Researcher: The target is a NIPSNAP domain-containing protein from Pseudoxanthomonas.

Target sequence: MTITARFTYRIQPGRMDEFVAKLKAAADARFNSAVMPQAFRFYVDALPGQDADIVILDIDYASLADFGARTDFEQNNPEWAALWGPQPDAPEQLLGVDILKSINPFA

Starting antibody Fv, numbered sequentially along each chain: VH: QVQLQESGPGLVKPSETLSLTCTVSGYSISDSPGLGWIRQPPGKGLEWIGSIEVSGSTDYNPSLKTRVTISVDTSKNQFSLKLSSVTAADTAVYYCARGQRAEVDGVMRLGYVLDIWGQGTMVTVSS VL: QSALTQPPSASGSPGQSVTISCTGTSSDIGRYNGVSWYQQHPGKAPKLMIYEVSERPSGVPDRFSGSKSGNTASLTVSGLQAEDEADYYCSSSKNGMTIVFGGGTKLTVL

Here is the predicted structure of the unmutated complex.
Amino acid sequence: MTITARFTYRIQPGRMDEFVAKLKAAADARFNSAVMPQAFRFYVDALPGQDADIVILDIDYASLADFGARTDFEQNNPEWAALWGPQPDAPEQLLGVDILKSINPFA
Amino acid sequence: QVQLQESGPGLVKPSETLSLTCTVSGYSISDSPGLGWIRQPPGKGLEWIGSIEVSGSTDYNPSLKTRVTISVDTSKNQFSLKLSSVTAADTAVYYCARGQRAEVDGVMRLGYVLDIWGQGTMVTVSS
Amino acid sequence: QSALTQPPSASGSPGQSVTISCTGTSSDIGRYNGVSWYQQHPGKAPKLMIYEVSERPSGVPDRFSGSKSGNTASLTVSGLQAEDEADYYCSSSKNGMTIVFGGGTKLTVL
């Protein structure tokens, strides 16, 4: 059963390029683990205002167990923590995480 | 316009180090996720040797890992391969190939695709 | 040994269809879609024909198609032409840079 983890961020004004650089760094092979995500999607506001942009990062996993195993790897990796851990001047603020499964209400 | 070109000695003596360079033209390697080295012994299949990202992060075929070093020089737009302690079994055509992440309908995939290959260079290990 | 198993050969007559299999495991092909197919003519570098199981790069004819079911990926070449005679390699990539090739299949057009 495919799982989507949805991360919702607020990006500080003018710092989107810095956040994109963090996303690229997170894709580096140093962060490979035995269980990998299947895919991801990145969304930004189509009409960004003067306030911080809201961005959405969706990450797909083959199962809830895969999501758990990958999350454990991330939580125990010091370089990952240096990249994504709470920092006073980070370009992003995590607003929420949703763990979703797809359903077909018309089946 | 994007091209990869392997270069280096075509003949290497047993026990020495095989050293190859992949020169990239038509794009900056700072803008690409990575490059793979692949070899093919005469009459045999493709064997992945290893890959490198421009960050310097590497991954090697376990069967070759103790003898392989892959490196990157962004100022020269080049990648290199060193294979130490060669034997006749290392005689092969050596390819470099650009690794790209696939995108399908706006969805980024994590697997690498070798979308552009060099023409290959034959390396013979012989006394 | 290769982690991906291909038949060593396949054949078909002009105009027919041929399917080449590539069998992996539930840890690679069965779980991830990073499956590619490469065509190699004698003396030439491999050329990417299919990526992400079924996607064709620009310039690859639609008579080349890919699929997978369970732990097995398949390349189907329909409307066989003499120029399709080549070696075909599958590959799997789940960890970004790590690439595993199949042993290759020699396709003969009879």
């Amino acid at each position: 059963m495919t799982i989507t983890a949805r991360f919702t961020y607020r990006i500080q004004p003018g710092r989107m390029d810095e956040f994109v650089a963090k996303l690229k760094a997170a894709a580096d092979a140093r962060f490979n683990s035995a269980v990998m995500p299947q895919a991801f999607r990145f969304y930004v506001d189509a009409l960004p205002g003067q306030d911080a942009d809201i961005v959405i990062l969706d990450i797909d996993y083959a199962s809830l167990a895969d999501f758990g195993a990958r999350t454990d790897f991330e939580q125990n990796n010091p370089e990952w923590a240096a990249l994504w851990g709470p920092q006073p001047d980070a370009p992003e603020q995590l607003l929420g995480v949703d763990i979703l499964k797809s359903i077909n209400p018309f089946a | 316009q994007v091209q990869l070109q392997e270069s280096g000695p075509g003949l290497v003596k047993p026990s020495e180090t095989l050293s190859l360079t992949c020169t990239v033209s038509g794009y900056s390697i700072s803008d690409s996720p990575g490059l793979g080295w692949i070899r093919q012994p005469p009459g045999k299949g493709l064997e992945w040797i290893g890959s490198i990202e421009v960050s310097g992060s590497t991954d090697y075929n376990p069967s070759l890992k103790t003898r392989v070093t892959i490196s990157v020089d962004t100022s020269k737009n080049q990648f290199s391969l060193k294979l130490s302690s060669v034997t006749a079994a290392d005689t092969a055509v050596y390819y470099c190939a650009r690794g790209q992440r696939a995108e399908v309908d706006g969805v980024m995939r994590l697997g690498y695709v070798l979308d552009i290959w060099g023409q290959g260079t034959m390396v013979t290990v012989s006394s | 040994q290769s982690a991906l198993t291909q038949p060593p050969s396949a054949s078909g007559s002009p105009g027919q269809s041929v399917t080449i299999s590539c069998t992996g495991t539930s840890s690679d092909i069965g779980r991830y879609n990073g499956v590619s197919w490469y065509q190699q003519h004698p003396g030439k570098a491999p050329k990417l024909m299919i990526y992400e199981v079924s996607e064709r790069p620009s310039g690859v004819p639609d008579r080349f198609s890919g699929s997978k079911s369970g732990n097995t990926a398949s390349l189907t070449v329909s409307g066989l032409q003499a120029e399709d005679e080549a070696d075909y390699y599958c590959s799997s990539s789940k960890n970004g840079m790590t690439i595993v090739f199949g042993g290759g299949t020699k396709l003969t057009v009879l």

Modeller: All structures and binding effects here are computed, and only experiments could confirm them.

Researcher: What happens on changing light-chain tyrosine 32 to aspartate?

Modeller: The design ranks lower, so the starting antibody remains the incumbent. Tyr32, in CDR-L1, hydrogen-bonds to the backbone of target Met36 and rests against Met36 and Gln38. The variant has no reliable pose, but a short, charged aspartate probably cannot match the ring's reach or packing surface.

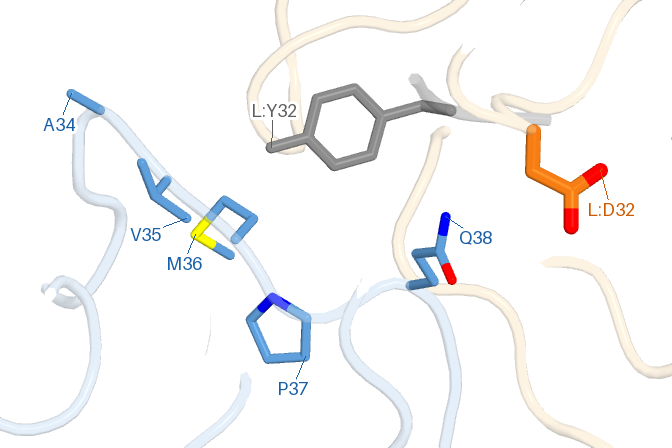
Light-chain tyrosine 32 to aspartate near target Met36 and Gln38, with the old side chain gray, the new one orange and target residues blue. The close-ups each come from a single predicted structure, whose polar contacts are dashed; the description keeps to bonds found in a majority of the models.

Researcher: And heavy-chain leucine 110 to threonine, in CDR-H3?

Modeller: That gives a better predicted binder, which becomes the incumbent. Leucine lies against target Pro37 and Phe40. Threonine keeps both contacts, adds Gln38 and hydrogen-bonds to the Pro37 backbone, although heavy-chain Arg109 loses touch with target Ala39. A small polar side chain seems to suit the exposed backbone where the target's loop becomes a strand.

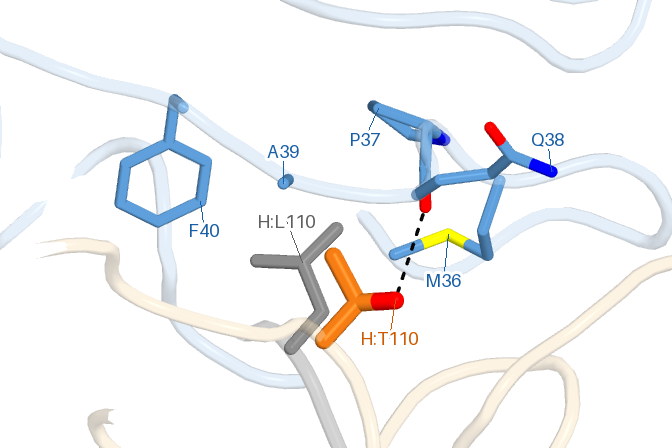
Heavy-chain leucine 110 to threonine beside target Pro37, Gln38 and Phe40.

Researcher: What about heavy-chain valine 107 to leucine with light-chain arginine 31 to serine?

Modeller: The pair is predicted to be very damaging and is dropped. In the incumbent, Val107 of CDR-H3 leans on target Arg41, while Arg31 of CDR-L1 forms a salt bridge with target Asp66 and hydrogen-bonds through its backbone to Gln38. Serine cannot supply that charge, and leucine adds bulk. With two replacements and no dependable pose, neither can be singled out.

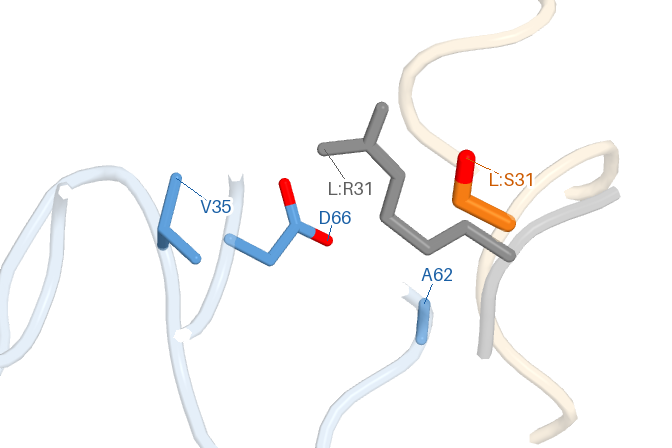
Light-chain arginine 31 to serine near target Ala62 and Asp66.

Researcher: How does heavy-chain methionine 108 to isoleucine fare?

Modeller: It ranks about level, and the incumbent stays. Both residues pack against target Phe40 and share a backbone-to-backbone hydrogen bond with it. Isoleucine also reaches target Phe42, while heavy-chain Ser57 loses contact with target Ala29. Either hydrophobic side chain appears to serve at this CDR-H3 position.

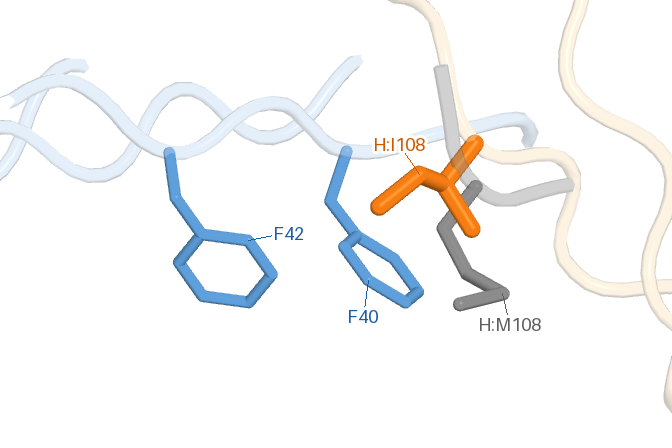
Heavy-chain methionine 108 to isoleucine beside target Phe40 and Phe42.

Researcher: Suppose the step is heavy-chain arginine 101 to leucine plus light-chain arginine 31 to asparagine.

Modeller: The result is a poorer predicted binder, so both arginines stay. Arg101, in CDR-H3, hydrogen-bonds to the backbone of target Ala27, which a leucine side chain cannot do. Asparagine lacks the charge that pairs Arg31 with target Asp66. Either loss could matter, but the variant's placement is too uncertain to say.

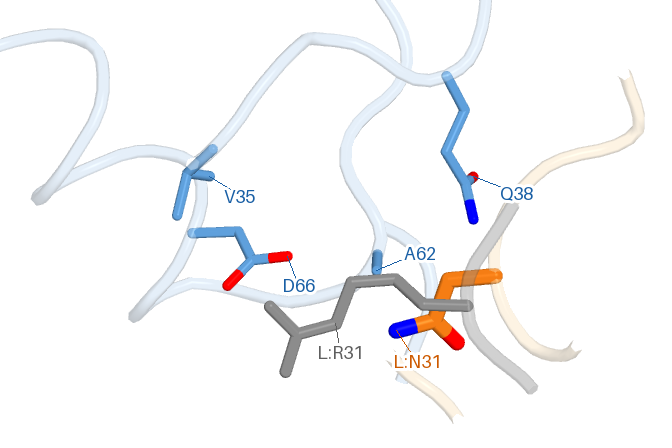
Light-chain arginine 31 to asparagine near target Gln38, Ala62 and Asp66.

Researcher: What does heavy-chain valine 107 to methionine do?

Modeller: It ranks lower and is set aside. Methionine rests on target Arg41 just as valine does, so the contacts offer no clear explanation. Perhaps a longer, more flexible side chain costs more to hold in place while gaining nothing.

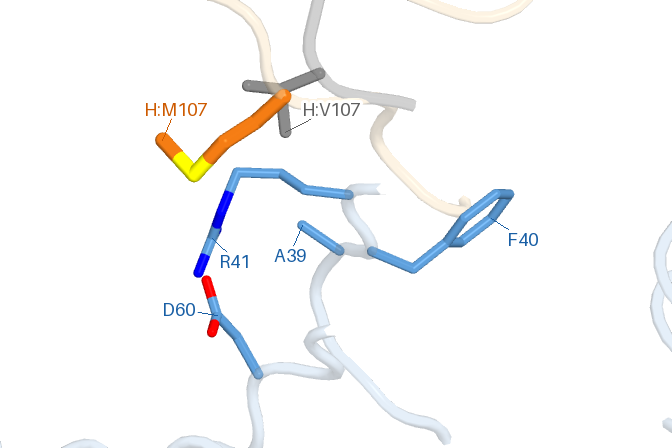
Heavy-chain valine 107 to methionine near target Ala39, Phe40 and Arg41.

Researcher: And heavy-chain aspartate 59 to phenylalanine together with heavy-chain threonine 110 to isoleucine?

Modeller: This step ranks far lower, leaving the incumbent unchanged. Asp59, in CDR-H2, has no consistent contact with the target, whereas Thr110 hydrogen-bonds to the target's Pro37 backbone. Isoleucine has no hydroxyl, which may be the cost, but no trustworthy pose emerges and the new aromatic ring could also be responsible.

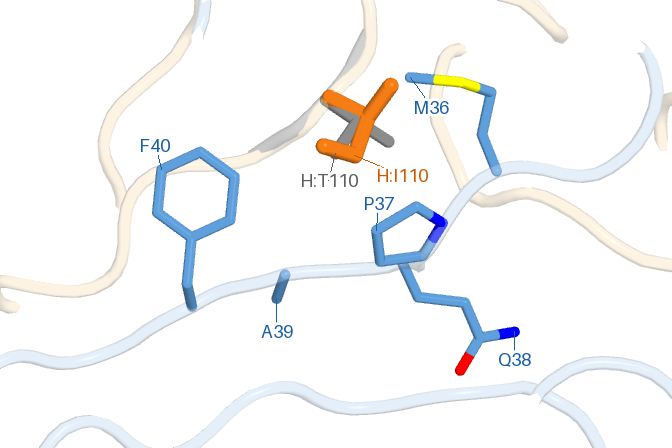
Heavy-chain threonine 110 to isoleucine near target Pro37, Gln38 and Phe40.

Researcher: How about heavy-chain valine 107 to serine with light-chain serine 93 to arginine?

Modeller: This is a far better predicted binder, and both replacements enter the incumbent. Ser107 keeps valine's packing on target Arg41 and adds a hydrogen bond to it. In CDR-L3, Ser93 has no lasting target contact, but arginine reaches the backbone of target Pro37 and hydrogen-bonds there. Heavy-chain Thr110 also gains a hydrogen bond to the target's Gln38 backbone. The added polar pairing plausibly explains the gain, though the credit cannot be divided.

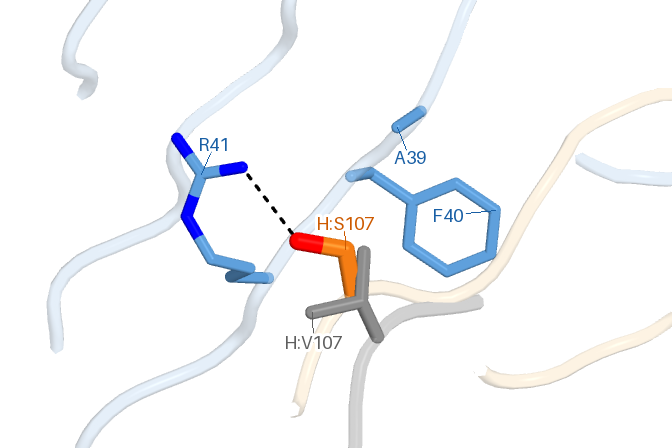
Heavy-chain valine 107 to serine beside target Ala39, Phe40 and Arg41.

Researcher: What does heavy-chain methionine 108 to isoleucine do in this background?

Modeller: Here it is predicted to be advantageous, and it is carried forward. Isoleucine preserves methionine's packing and backbone hydrogen bond with target Phe40. Nearby, heavy-chain Thr110 shifts its packing from target Pro37 and Phe40 to Met36. These contacts do not clearly explain the gain. Since the same replacement is neutral in the earlier background, its value seems to depend on the surrounding residues.

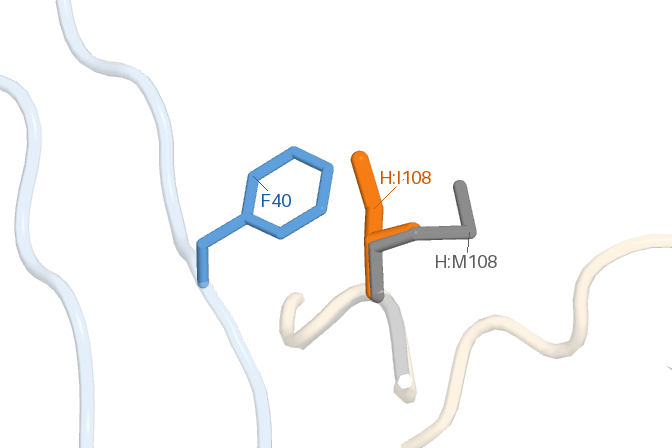
Heavy-chain methionine 108 to isoleucine against target Phe40.

Researcher: And heavy-chain threonine 110 to arginine?

Modeller: The design ranks much lower, so threonine stays. Arginine retains the backbone-to-backbone hydrogen bond with target Gln38 and packs along Pro37, Gln38 and Phe40. It loses threonine's other hydrogen bonds, to the Pro37 and Gln38 backbone, along with the Met36 contact. This suggests that the site needs a polar group held close to the main chain.

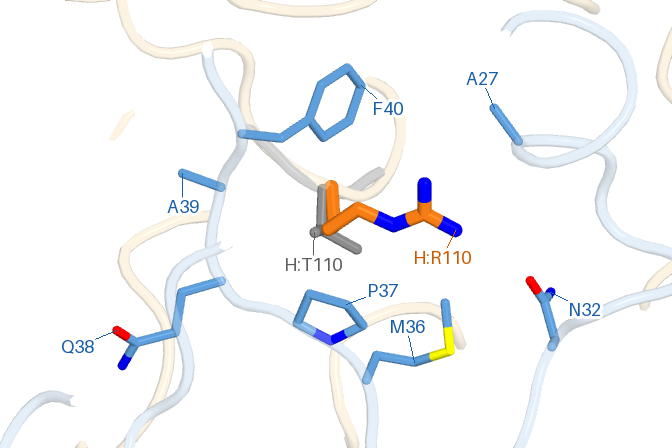
Heavy-chain threonine 110 to arginine near target Met36, Pro37, Gln38 and Phe40.

Researcher: What comes of heavy-chain valine 54 to glutamate?

Modeller: It is predicted to be tolerated, with no real gain, and is not adopted. Neither residue at this CDR-H2 position makes a sustained contact with the target, which probably explains why the added charge matters so little.

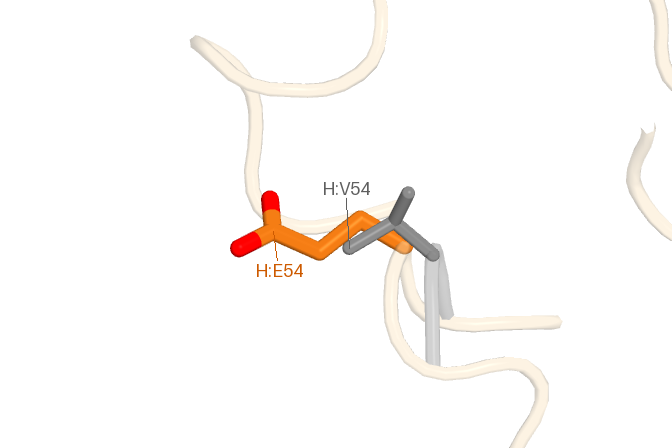
Heavy-chain valine 54 to glutamate, with no target residue close enough to be drawn.

Researcher: And heavy-chain glycine 34 to leucine, in CDR-H1?

Modeller: The ranking is essentially unchanged, and the incumbent holds. Neither glycine nor leucine engages the target consistently. Heavy-chain Thr110 trades packing on target Met36 for Pro37, apparently with little consequence.

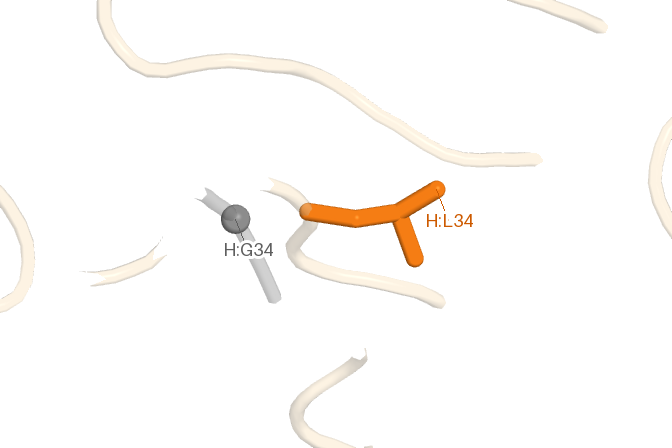
Heavy-chain glycine 34 to leucine, with no target residue near enough to show.

Researcher: What about light-chain asparagine 95 to phenylalanine?

Modeller: That makes a much poorer predicted binder, and it is discarded. Asn95, in CDR-L3, only grazes target Ser33 and Ala34. Phenylalanine packs against Ala34, while heavy-chain Thr110 leaves target Met36 for Pro37 and Phe40. The ring may nudge the antibody into a less favorable position, though these contacts alone do not account for so large a drop.

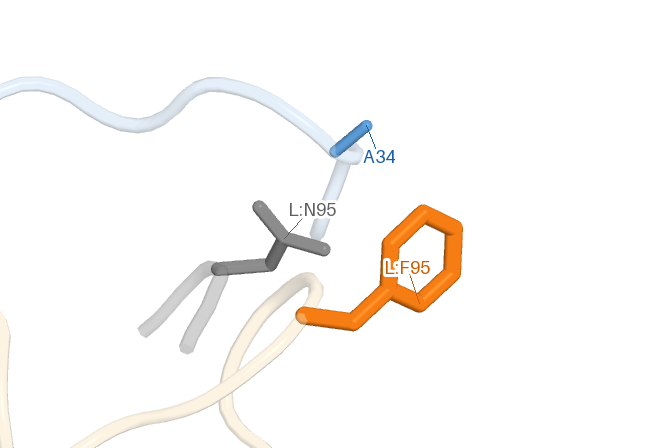
Light-chain asparagine 95 to phenylalanine beside target Ala34, with the old binder laid onto the new pose.

Researcher: And heavy-chain serine 107 to glutamate?

Modeller: It is predicted to be strongly damaging, so serine stays. Glutamate replaces serine's hydrogen bond to target Arg41 with a salt bridge and packs on Ala39 and Arg41, but it also comes close to the negatively charged target Asp60. Repulsion may outweigh the salt bridge. Length may count too, since methionine also ranks lower here.

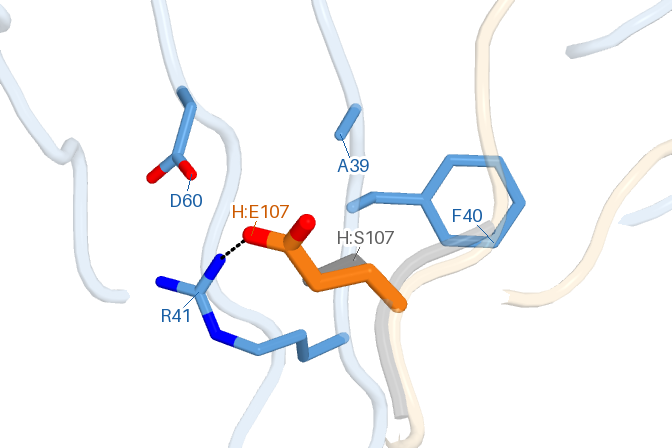
Heavy-chain serine 107 to glutamate near target Ala39, Arg41 and Asp60.

Researcher: Which design is best overall?

Modeller: The incumbent, which carries heavy-chain Ser107, Ile108 and Thr110 and light-chain Arg93. It ranks far higher than the starting antibody, and its interface is predicted with confidence.

Its sequence: VH: QVQLQESGPGLVKPSETLSLTCTVSGYSISDSPGLGWIRQPPGKGLEWIGSIEVSGSTDYNPSLKTRVTISVDTSKNQFSLKLSSVTAADTAVYYCARGQRAEVDGSIRTGYVLDIWGQGTMVTVSS VL: QSALTQPPSASGSPGQSVTISCTGTSSDIGRYNGVSWYQQHPGKAPKLMIYEVSERPSGVPDRFSGSKSGNTASLTVSGLQAEDEADYYCSSRKNGMTIVFGGGTKLTVL

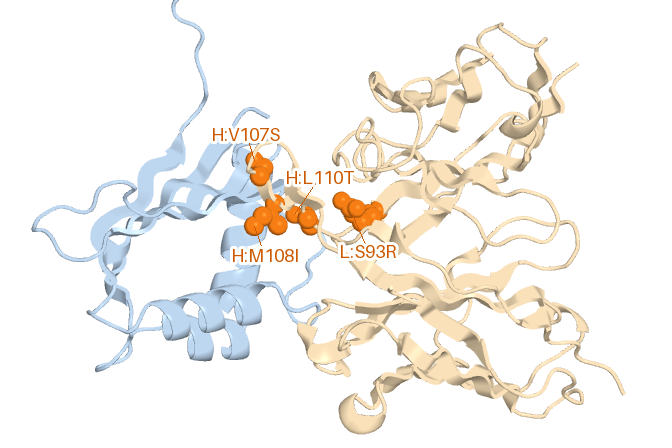
The whole final complex, with the target pale blue, the binder pale orange and side chains that differ from the start as orange spheres.

Researcher: So what does this target want from a binder?

Modeller: The predictions favor a CDR-H3 that hydrogen-bonds along the target backbone from Pro37 to Phe40. On the heavy chain, that means small, polar threonine at 110, hydrophobic isoleucine at 108 against target Phe40, and a short residue such as serine at 107 beside target Arg41. Serine's benefit is seen only together with light-chain Arg93, whose bond to target Pro37 is not among the final model's contacts.

Around this core, the favored designs keep light-chain Tyr32 against target Met36, light-chain Arg31 paired with target Asp66, and heavy-chain Arg101 bonded to target Ala27. Heavy-chain Glu53, Ser55 and Ser57 meet target Asp28 and Ala29, though no step tests them.

The predictions argue against long or acidic side chains at heavy-chain 107, arginine at heavy-chain 110, aspartate at light-chain 32 and phenylalanine at light-chain 95. Even a new salt bridge can accompany weaker predicted binding, so the neighboring target charges need checking too.